Engineer: The target is a UBP-type domain-containing protein: MTSDTGIDPTVPPSGTGCVECDAADGWWFHLRRCASCGHVGCCDSSPGQHATGHYRSTGHPVVQSFEPGEEWYWDYATSEVRESGPELAPPGSHPADQPSPGPAGRVPADWASTLHR

The starting binder is this nanobody, numbered sequentially along its chain: QVQLQESGGGLVQPGGSLRLSCAASGFTLSRHDNYWVRQAPEKGLEWVSTIRGATGSTYYKDSVKGRFTVSRDNAKNTLYLQMNSLKPEDAAQYYCATLIDSGPGPIYYRGQGTQVTVSS

Backbone model:
């Protein structure tokens, strides 16, 4: 299949957590999976915003939600949500027992005070 | 227009119980992560409980485990917090909150809160 701007459905995710957060003992609210290379990064409400950072450094424009039960895509280049797309290589999400924010053991006790509109 | 409205707060004696409600409108509660958070005077906002939208998995702050139960009624689009064995340190303004995820990151929504007072 010709990549129609950054989707390769054969590439599995890099793991079950944000790559950069795992390396730095960081934490996240939600995760995104790069549809091109499988990089798993934290969302823009997370301290590290690593999914957006990955887009900026690689130009890979499309991510899929990596949250259980969610299949929608975000396209950074067009700023559009896509409600559907090809099925990507498993797993489709992080484990269902991972909390949000997560992962267990790295979330600061005062994380709720960081939430703003 | 997303709205969250808490109710059910009040004055209770130590050891008593209250059930808080959070009526949601403008979105489907069970599709998103929902939280109870609280704020006591001169303190920061403190997480109390989570129920995950997709899985229904529940999580609690250690100090409330076994005493508080988060739940939801999808037909009424309403989140609940059953609070038993209340202690003076549980007194706070309680808020429900939701992370609505639809792009590069979720948007945070929180209600106006309901007051819980615990006094002997």
């Amino acid at each position: 299949m010709t990549s129609d701007t950054g989707i390769d459905p054969t590439v599995p995710p890099s793991g079950t957590g944000c790559v950069e957060c795992d390396a730095a003992d960081g934490w996240w609210f939600h995760l995104r999976r790069c549809a091109s290379c499988g990089h798993v990064g934290c969302c823009d409400s997370s301290p590290g915003q690593h999914a957006t950072g990955h887009y900026r450094s690689t130009g890979h424009p499309v991510v899929q939600s990596f949250e259980p039960g969610e299949e929608w895509y975000w396209d950074y280049a067009t700023s559009e949500v896509r409600e559907s797309g090809p099925e990507l290589a498993p797993p489709g999400s992080h484990p269902a027992d991972q909390p949000s924010p997560g992962p267990a053991g790295r979330v600061p006790a005062d994380w709720a005070s960081t939430l703003h509109r | 227009q997303v709205q969250l409205q808490e109710s059910g707060g009040g004055l209770v004696q130590p050891g008593g119980s209250l059930r808080l409600s959070c009526a949601a409108s403008g979105f489907t509660l069970s599709r998103h992560d929902n939280y109870w958070v609280r704020q006591a005077p001169e303190k920061g906002l403190e997480w109390v409980s989570t129920i995950r939208g997709a899985t229904g998995s529940t999580y609690y702050k250690d100090s409330v485990k076994g005493r508080f139960t988060v739940s939801r009624d999808n037909a009424k689009n309403t989140l609940y917090l059953q609070m038993n064995s209340l202690k003076p340190e549980d007194a706070a303004q309680y808020y429900c909150a939701t992370l609505i995820d639809s792009g590069p990151g979720p948007i945070y929504y929180r209600g106006q809160g309901t007051q819980v007072t615990v006094s002997s």

Analyst: All structures and effects on binding here are computed predictions, not measurements.

Engineer: Does changing the binder's arginine 31 to lysine make it a worse binder?

Analyst: No, it is predicted to bind about the same. Either positive side chain at this CDR1 position only grazes the target's Glu70. The starting design remains the baseline.

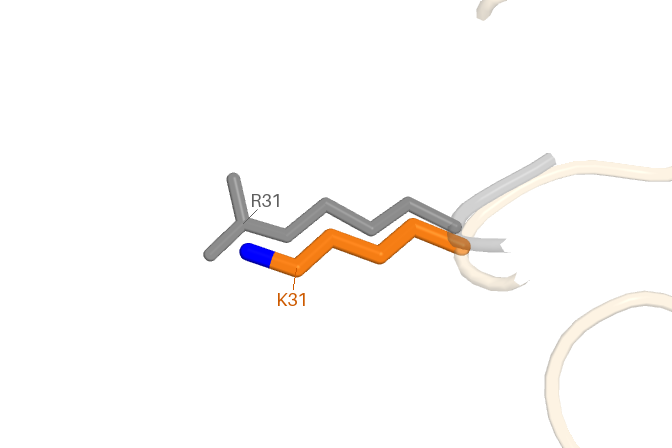
Arginine 31 to lysine, with the old side chain gray and the new one orange; target residues, blue in close-ups, are too distant to appear here. In every panel, a dashed line is a polar contact in that particular model; the discussion ignores those that don't recur across predictions.

Engineer: Does the mutant with threonine 55 to glycine, leucine 99 to methionine and serine 102 to phenylalanine lose affinity?

Analyst: No, it gains predicted affinity and becomes the baseline. In CDR2, Gly55 gives up threonine's contact with target Ala96. In CDR3, Met99 lies against target Phe29 as leucine did, while Phe102 rests on target Val81, which serine only brushed. That added hydrophobic contact may help, but the three changes cannot be credited separately.

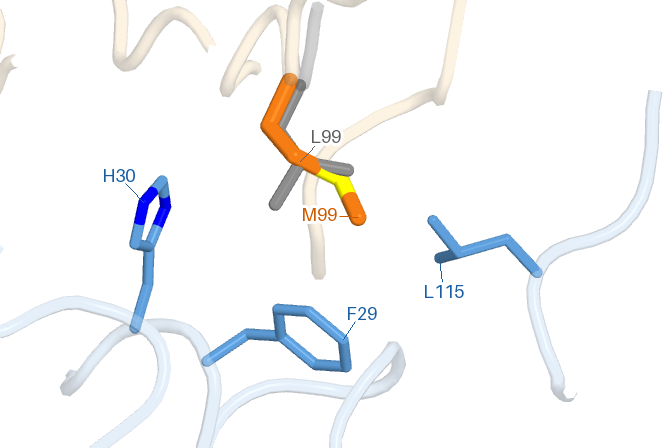
Leucine 99 to methionine, with target Phe29, His30 and Leu115.

Engineer: What follows from tyrosine 59 to methionine with proline 106 to glutamate?

Analyst: Decline, in predicted binding. Met59 keeps CDR2's contact with target Pro99 but loses tyrosine's hydrogen bond to the Asp97 backbone. In CDR3, Glu106 stays against target His30 and Cys43, adding hydrogen bonds to His30 and Ser45 and a salt bridge to Arg32. These may not repay the cost of partly burying a charge, or the loss at position 59 may dominate.

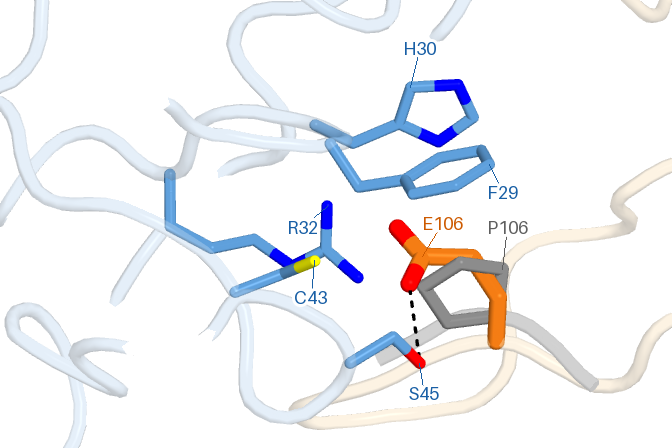
Proline 106 to glutamate, with target His30, Arg32, Cys43 and Ser45.

Engineer: Gain, loss or no change from aspartate 33 to glutamate with proline 106 to arginine?

Analyst: A large predicted loss. The longer Glu33 in CDR1 still bonds to target His30 but no longer to Ser100. Arg106 retains only packing against target Ser45, giving up the backbone hydrogen bond there and proline's contacts with His30 and Cys43. Either change could be responsible.

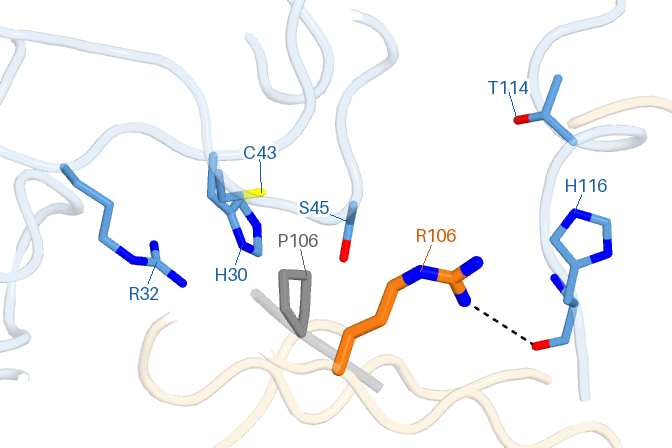
Proline 106 to arginine, with target His30, Arg32, Cys43 and Ser45.

Engineer: Is alanine 54 to arginine a gain-of-affinity change?

Analyst: No, predicted affinity is about unchanged, so the baseline stands. This CDR2 residue trades alanine's contact with target Pro68 for packing and a backbone hydrogen bond at Gly69, apparently an even exchange.

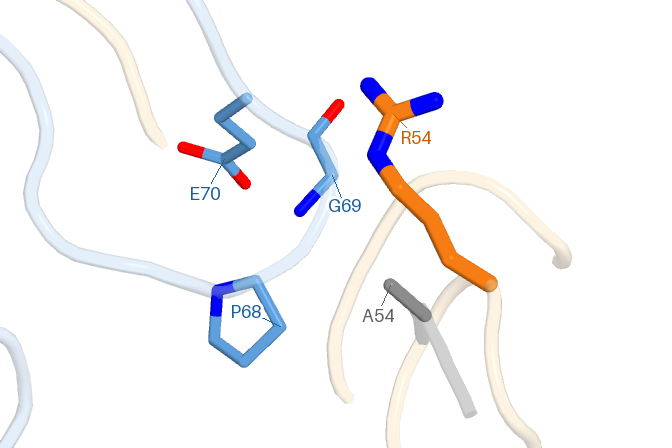
Alanine 54 to arginine, with target Pro68, Gly69 and Glu70.

Engineer: Is the binder worse than the baseline after tyrosine 35 to phenylalanine, threonine 50 to isoleucine and glycine 103 to alanine?

Analyst: Yes, it is predicted to bind far worse, and it cannot be placed reliably. In the baseline, binder Tyr35 bonds to the target's Ser100 backbone and lies against Trp111, binder Thr50 skims Ser100, and the binder's Gly103 backbone bonds to target Arg32. Phenylalanine lacks the bonding hydroxyl and the other changes add bulk, but which matters is unresolved.

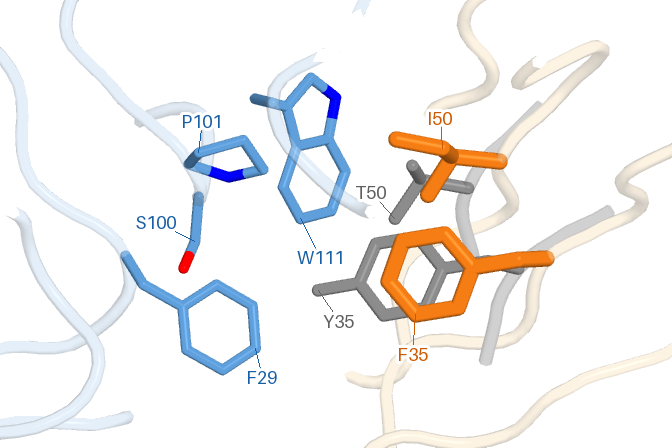
Tyrosine 35 to phenylalanine and threonine 50 to isoleucine, with target Phe29, Ser100, Pro101 and Trp111.

Engineer: Does the arginine 52 to valine mutant lose affinity?

Analyst: Yes, much of the predicted affinity is lost. Arg52 in CDR2 forms a salt bridge with target Glu67, bonds to the Gln98 backbone and lies along Pro99 and Ser100. Valine merely brushes target Ala96. As this is the only change, arginine's reach and polar tip appear important.

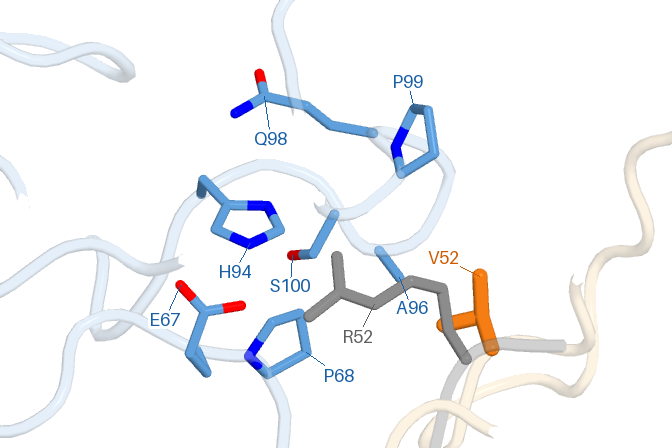
Arginine 52 to valine, with target Glu67, Ala96, Gln98, Pro99 and Ser100.

Engineer: How would you sum up threonine 50 to serine, tyrosine 59 to histidine and aspartate 101 to methionine?

Analyst: A steep predicted decline, with no dependable bound arrangement. The baseline's Asp101, in CDR3, bonds to target His30, pairs with Arg32 and sits against Trp72. Methionine cannot supply that salt bridge, and the shorter His59 might miss the target's Asp97 backbone. Binder Thr50 has little contact to lose, though no change is isolated.

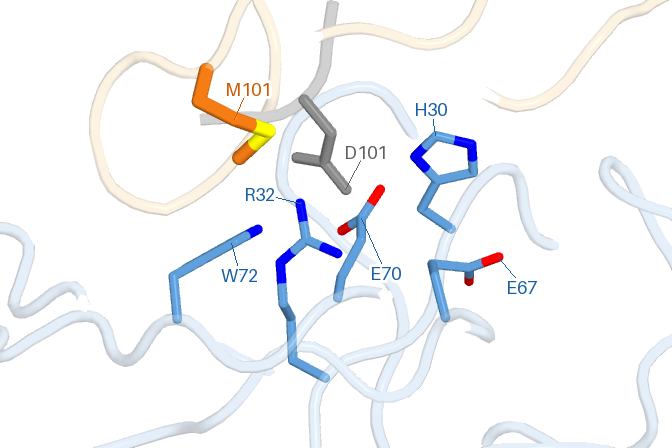
Aspartate 101 to methionine, with target His30, Arg32, Glu70 and Trp72.

Engineer: Gain, loss or no change from aspartate 101 to tyrosine with glycine 105 to arginine?

Analyst: A heavy predicted loss, and the new contacts are too uncertain to read. The mutant removes the negative partner of target Arg32 and puts a bulky positive residue where binder Gly105 skirted that same arginine. Repulsion and crowding are both plausible.

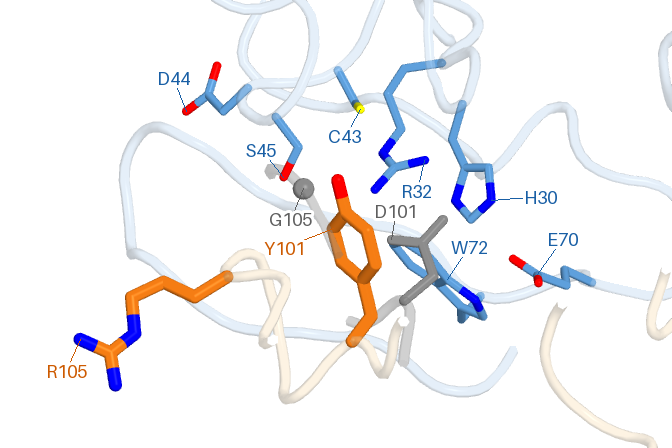
Aspartate 101 to tyrosine and glycine 105 to arginine, overlaid on the baseline pose, with target His30, Arg32, Asp44 and Trp72.

Engineer: Do arginine 52 to histidine, glycine 105 to proline and tyrosine 108 to asparagine raise affinity?

Analyst: No, they reduce predicted affinity, and the binder shifts. His52 meets target His30 and the Ser100 backbone but lacks the Glu67 salt bridge. Pro105 makes no lasting contact. In CDR3, Asn108 replaces tyrosine's packing against target Leu115 and His116 with a bond to the Leu115 backbone. Binder Asp33 and Tyr35 also lose their bonds to target Ser100.

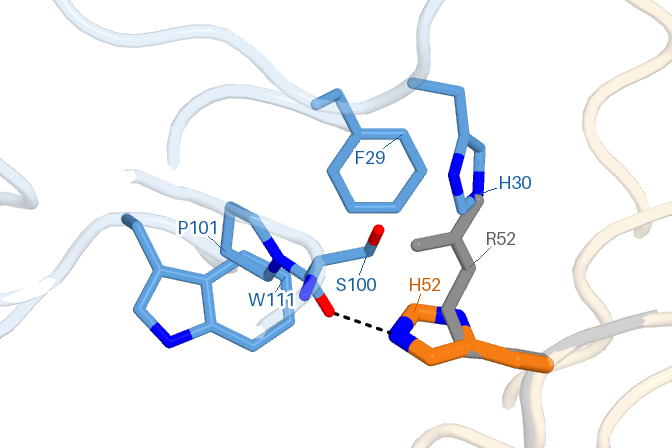
Arginine 52 to histidine, with the baseline overlaid on the new pose, beside target Phe29, His30 and Ser100.

Engineer: Is binding worse after tyrosine 35 to threonine, tyrosine 59 to methionine and glycine 105 to tyrosine?

Analyst: Yes, it is expected to be far worse, with no trustworthy placement. The two replaced tyrosines bonded to the target backbone at Ser100 and Asp97. Threonine probably falls short, methionine has no hydroxyl, and a ring at binder position 105 may crowd the target around Cys43. Their shares cannot be separated.

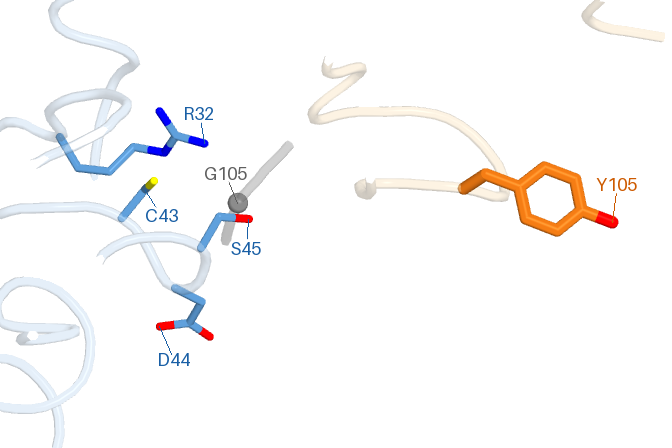
Glycine 105 to tyrosine, overlaid on the baseline pose, with target Arg32, Cys43, Asp44 and Ser45.

Engineer: Does the mutant with arginine 52 to glutamine and glycine 103 to tyrosine lose affinity?

Analyst: Yes, predicted affinity falls sharply, and no convincing complex emerges. Neutral glutamine cannot form a salt bridge with target Glu67. Tyrosine may also distort the CDR3 backbone where glycine bonded to target Arg32.

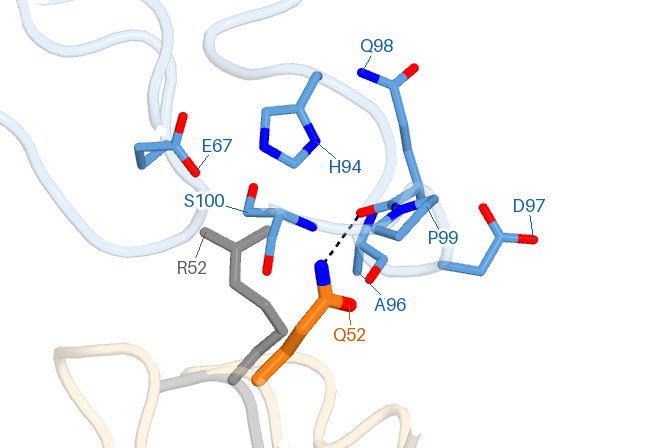
Arginine 52 to glutamine, with target Glu67, Gln98, Pro99 and Ser100.

Engineer: Briefly, what comes of serine 57 to glycine with proline 104 to aspartate?

Analyst: A large predicted decline, leaving the binder's position uncertain. Ser57 in CDR2 bonded to the target's Ala96 backbone. Pro104 in CDR3 nestled against target Trp74 and Asp44, pairing backbones with the latter. Aspartate there could repel Asp44, and both changes may loosen their loops.

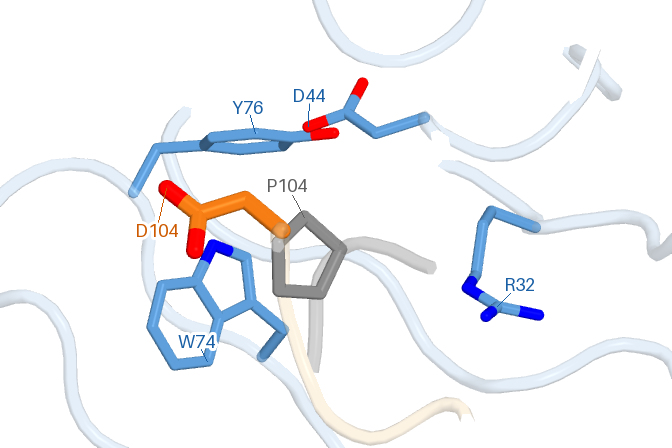
Proline 104 to aspartate, with target Arg32, Asp44, Trp74 and Tyr76.

Engineer: Gain, loss or no change from glycine 105 to proline alone?

Analyst: A predicted loss. Glycine touched the target only lightly, and proline holds no stable contact, yet the whole binder shifts. Its Asp33 and Tyr35 lose their bonds to target Ser100, and its Arg52 loses the bond to target Gln98. The loop probably needs glycine's backbone freedom. This change could also explain the shift in the earlier mutant containing it.

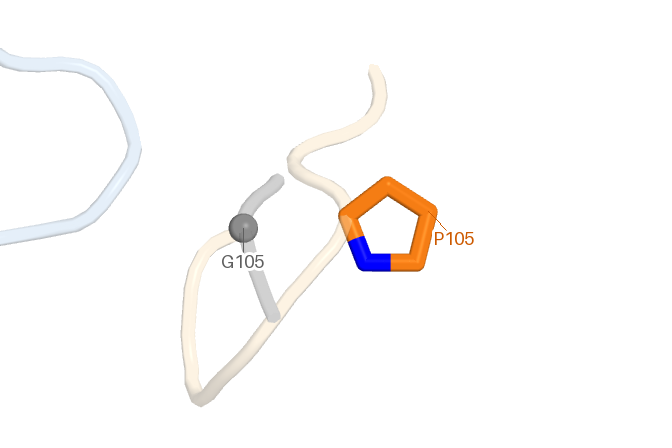
Glycine 105 to proline, with the baseline overlaid on the new pose and no target residue near enough to draw.

Engineer: Is alanine 54 to arginine with serine 57 to proline a gain-of-affinity pair?

Analyst: Yes, predicted affinity improves, making this the baseline. Arg54 leaves alanine's contact with target Pro68 to lie against Gly69 and Glu70, forming a salt bridge with the latter. Pro57 gives up serine's bond to target Ala96, and binder Tyr108 loses touch with target His116. Since Arg54 alone made little difference, proline seems to matter, perhaps by stiffening CDR2 and positioning the arginine.

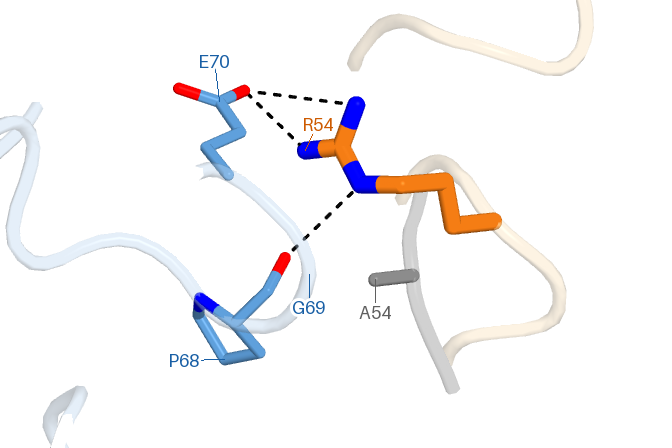
Alanine 54 to arginine, with target Pro68, Gly69 and Glu70.

Engineer: Is the binder worse than this baseline after arginine 52 to tyrosine and tyrosine 108 to phenylalanine?

Analyst: Yes, modelled binding is far worse. Tyr52 still covers target Pro99 and Ser100 and bonds to the Ser100 backbone, but the links to Glu67 and Gln98 disappear. Binder Asp33 also loses its bonds to target His30 and Ser100. Phe108 keeps the contact with target Leu115.

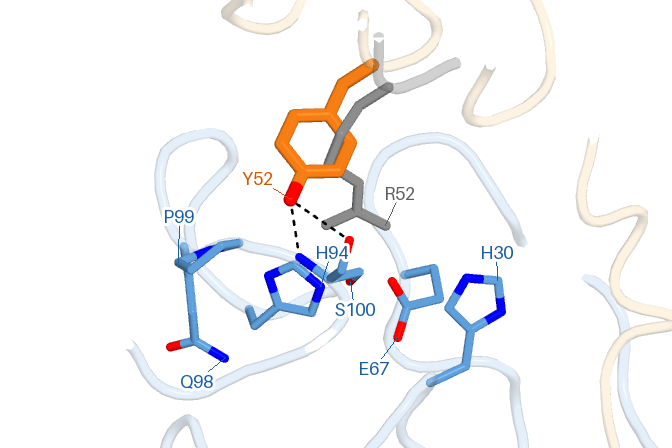
Arginine 52 to tyrosine, with target Glu67, Gln98, Pro99 and Ser100.

Engineer: Does the proline 106 to leucine mutant lose affinity?

Analyst: No, it gains predicted affinity and becomes the baseline. Leucine keeps proline's contacts with target His30, Cys43 and Ser45, including the backbone hydrogen bond, and also reaches Phe29. Fuller hydrophobic packing apparently outweighs losing binder Asp33's bond to target Ser100 and binder Arg54's salt bridge. The charged residues tried here fared worse, though each came with another change.

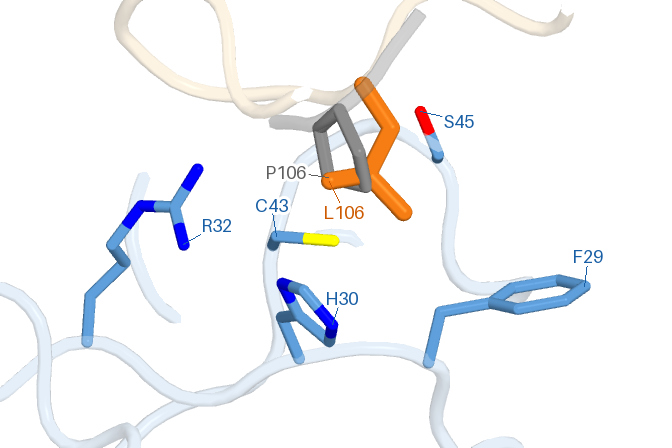
Proline 106 to leucine, with target Phe29, His30, Cys43 and Ser45.

Engineer: What is the consequence of tyrosine 108 to phenylalanine alone?

Analyst: None to speak of is predicted, so tyrosine stays. In this baseline it touches target Leu115 and His116, while phenylalanine keeps only Leu115. The hydroxyl seems dispensable, which points to binder Tyr52 as the cause of the earlier pair's decline, although the baselines differ.

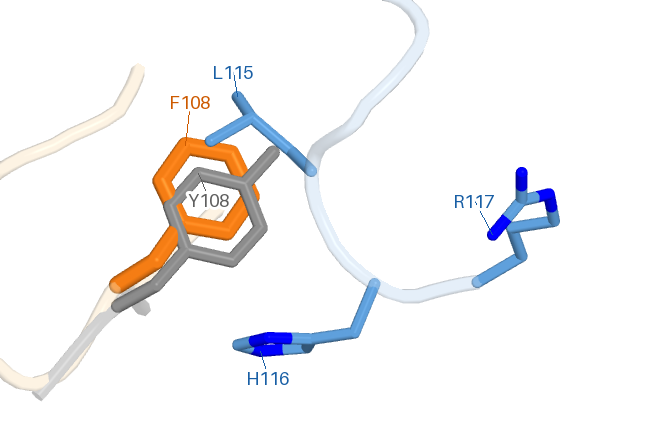
Tyrosine 108 to phenylalanine, with target Leu115, His116 and Arg117.

Engineer: Which design comes out best overall?

Analyst: It carries alanine 54 to arginine, threonine 55 to glycine, serine 57 to proline, leucine 99 to methionine, serine 102 to phenylalanine and proline 106 to leucine. It is predicted to bind far better than the start, with a confidently modelled interface.

Its sequence is: QVQLQESGGGLVQPGGSLRLSCAASGFTLSRHDNYWVRQAPEKGLEWVSTIRGRGGPTYYKDSVKGRFTVSRDNAKNTLYLQMNSLKPEDAAQYYCATMIDFGPGLIYYRGQGTQVTVSS

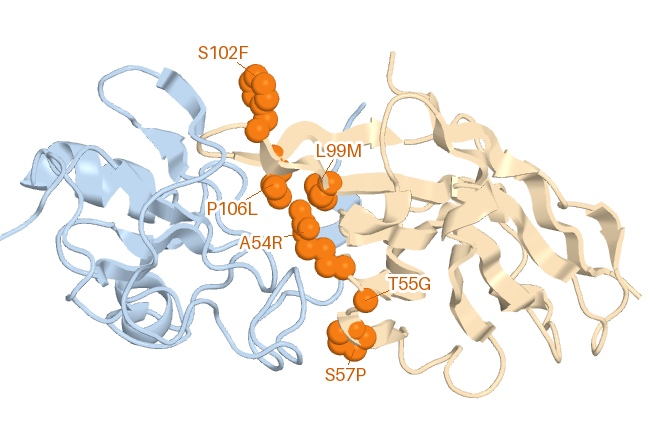
The final complex, with the target pale blue, the binder pale orange and side chains that differ from the start as orange spheres.

Engineer: What does this target want from a binder?

Analyst: The predictions favor a long, positive arginine at binder position 52, reaching target Glu67 and the Gln98 backbone. They also favor keeping the binder's Tyr35 and Tyr59 to bond with the target backbone, its Asp33 and Asp101 at target His30, with Asp101 also pairing with target Arg32, and its Gly103 and Pro104 in CDR3. Evidence for those six comes only from combined changes. The binder's framework Leu45 and Trp47 contact target Ala112 and Trp111 but are untested.

Predicted gains come from hydrophobic leucine at binder position 106, near target Phe29, from Pro57 alongside Arg54, and from Gly55, Met99 and Phe102 as a group. Either tyrosine or phenylalanine suits position 108. The predictions argue against replacing the binder's Arg52, putting proline in place of its Gly105 and, less certainly, adding bulk at 103 or 105 or charge at 104 or 106.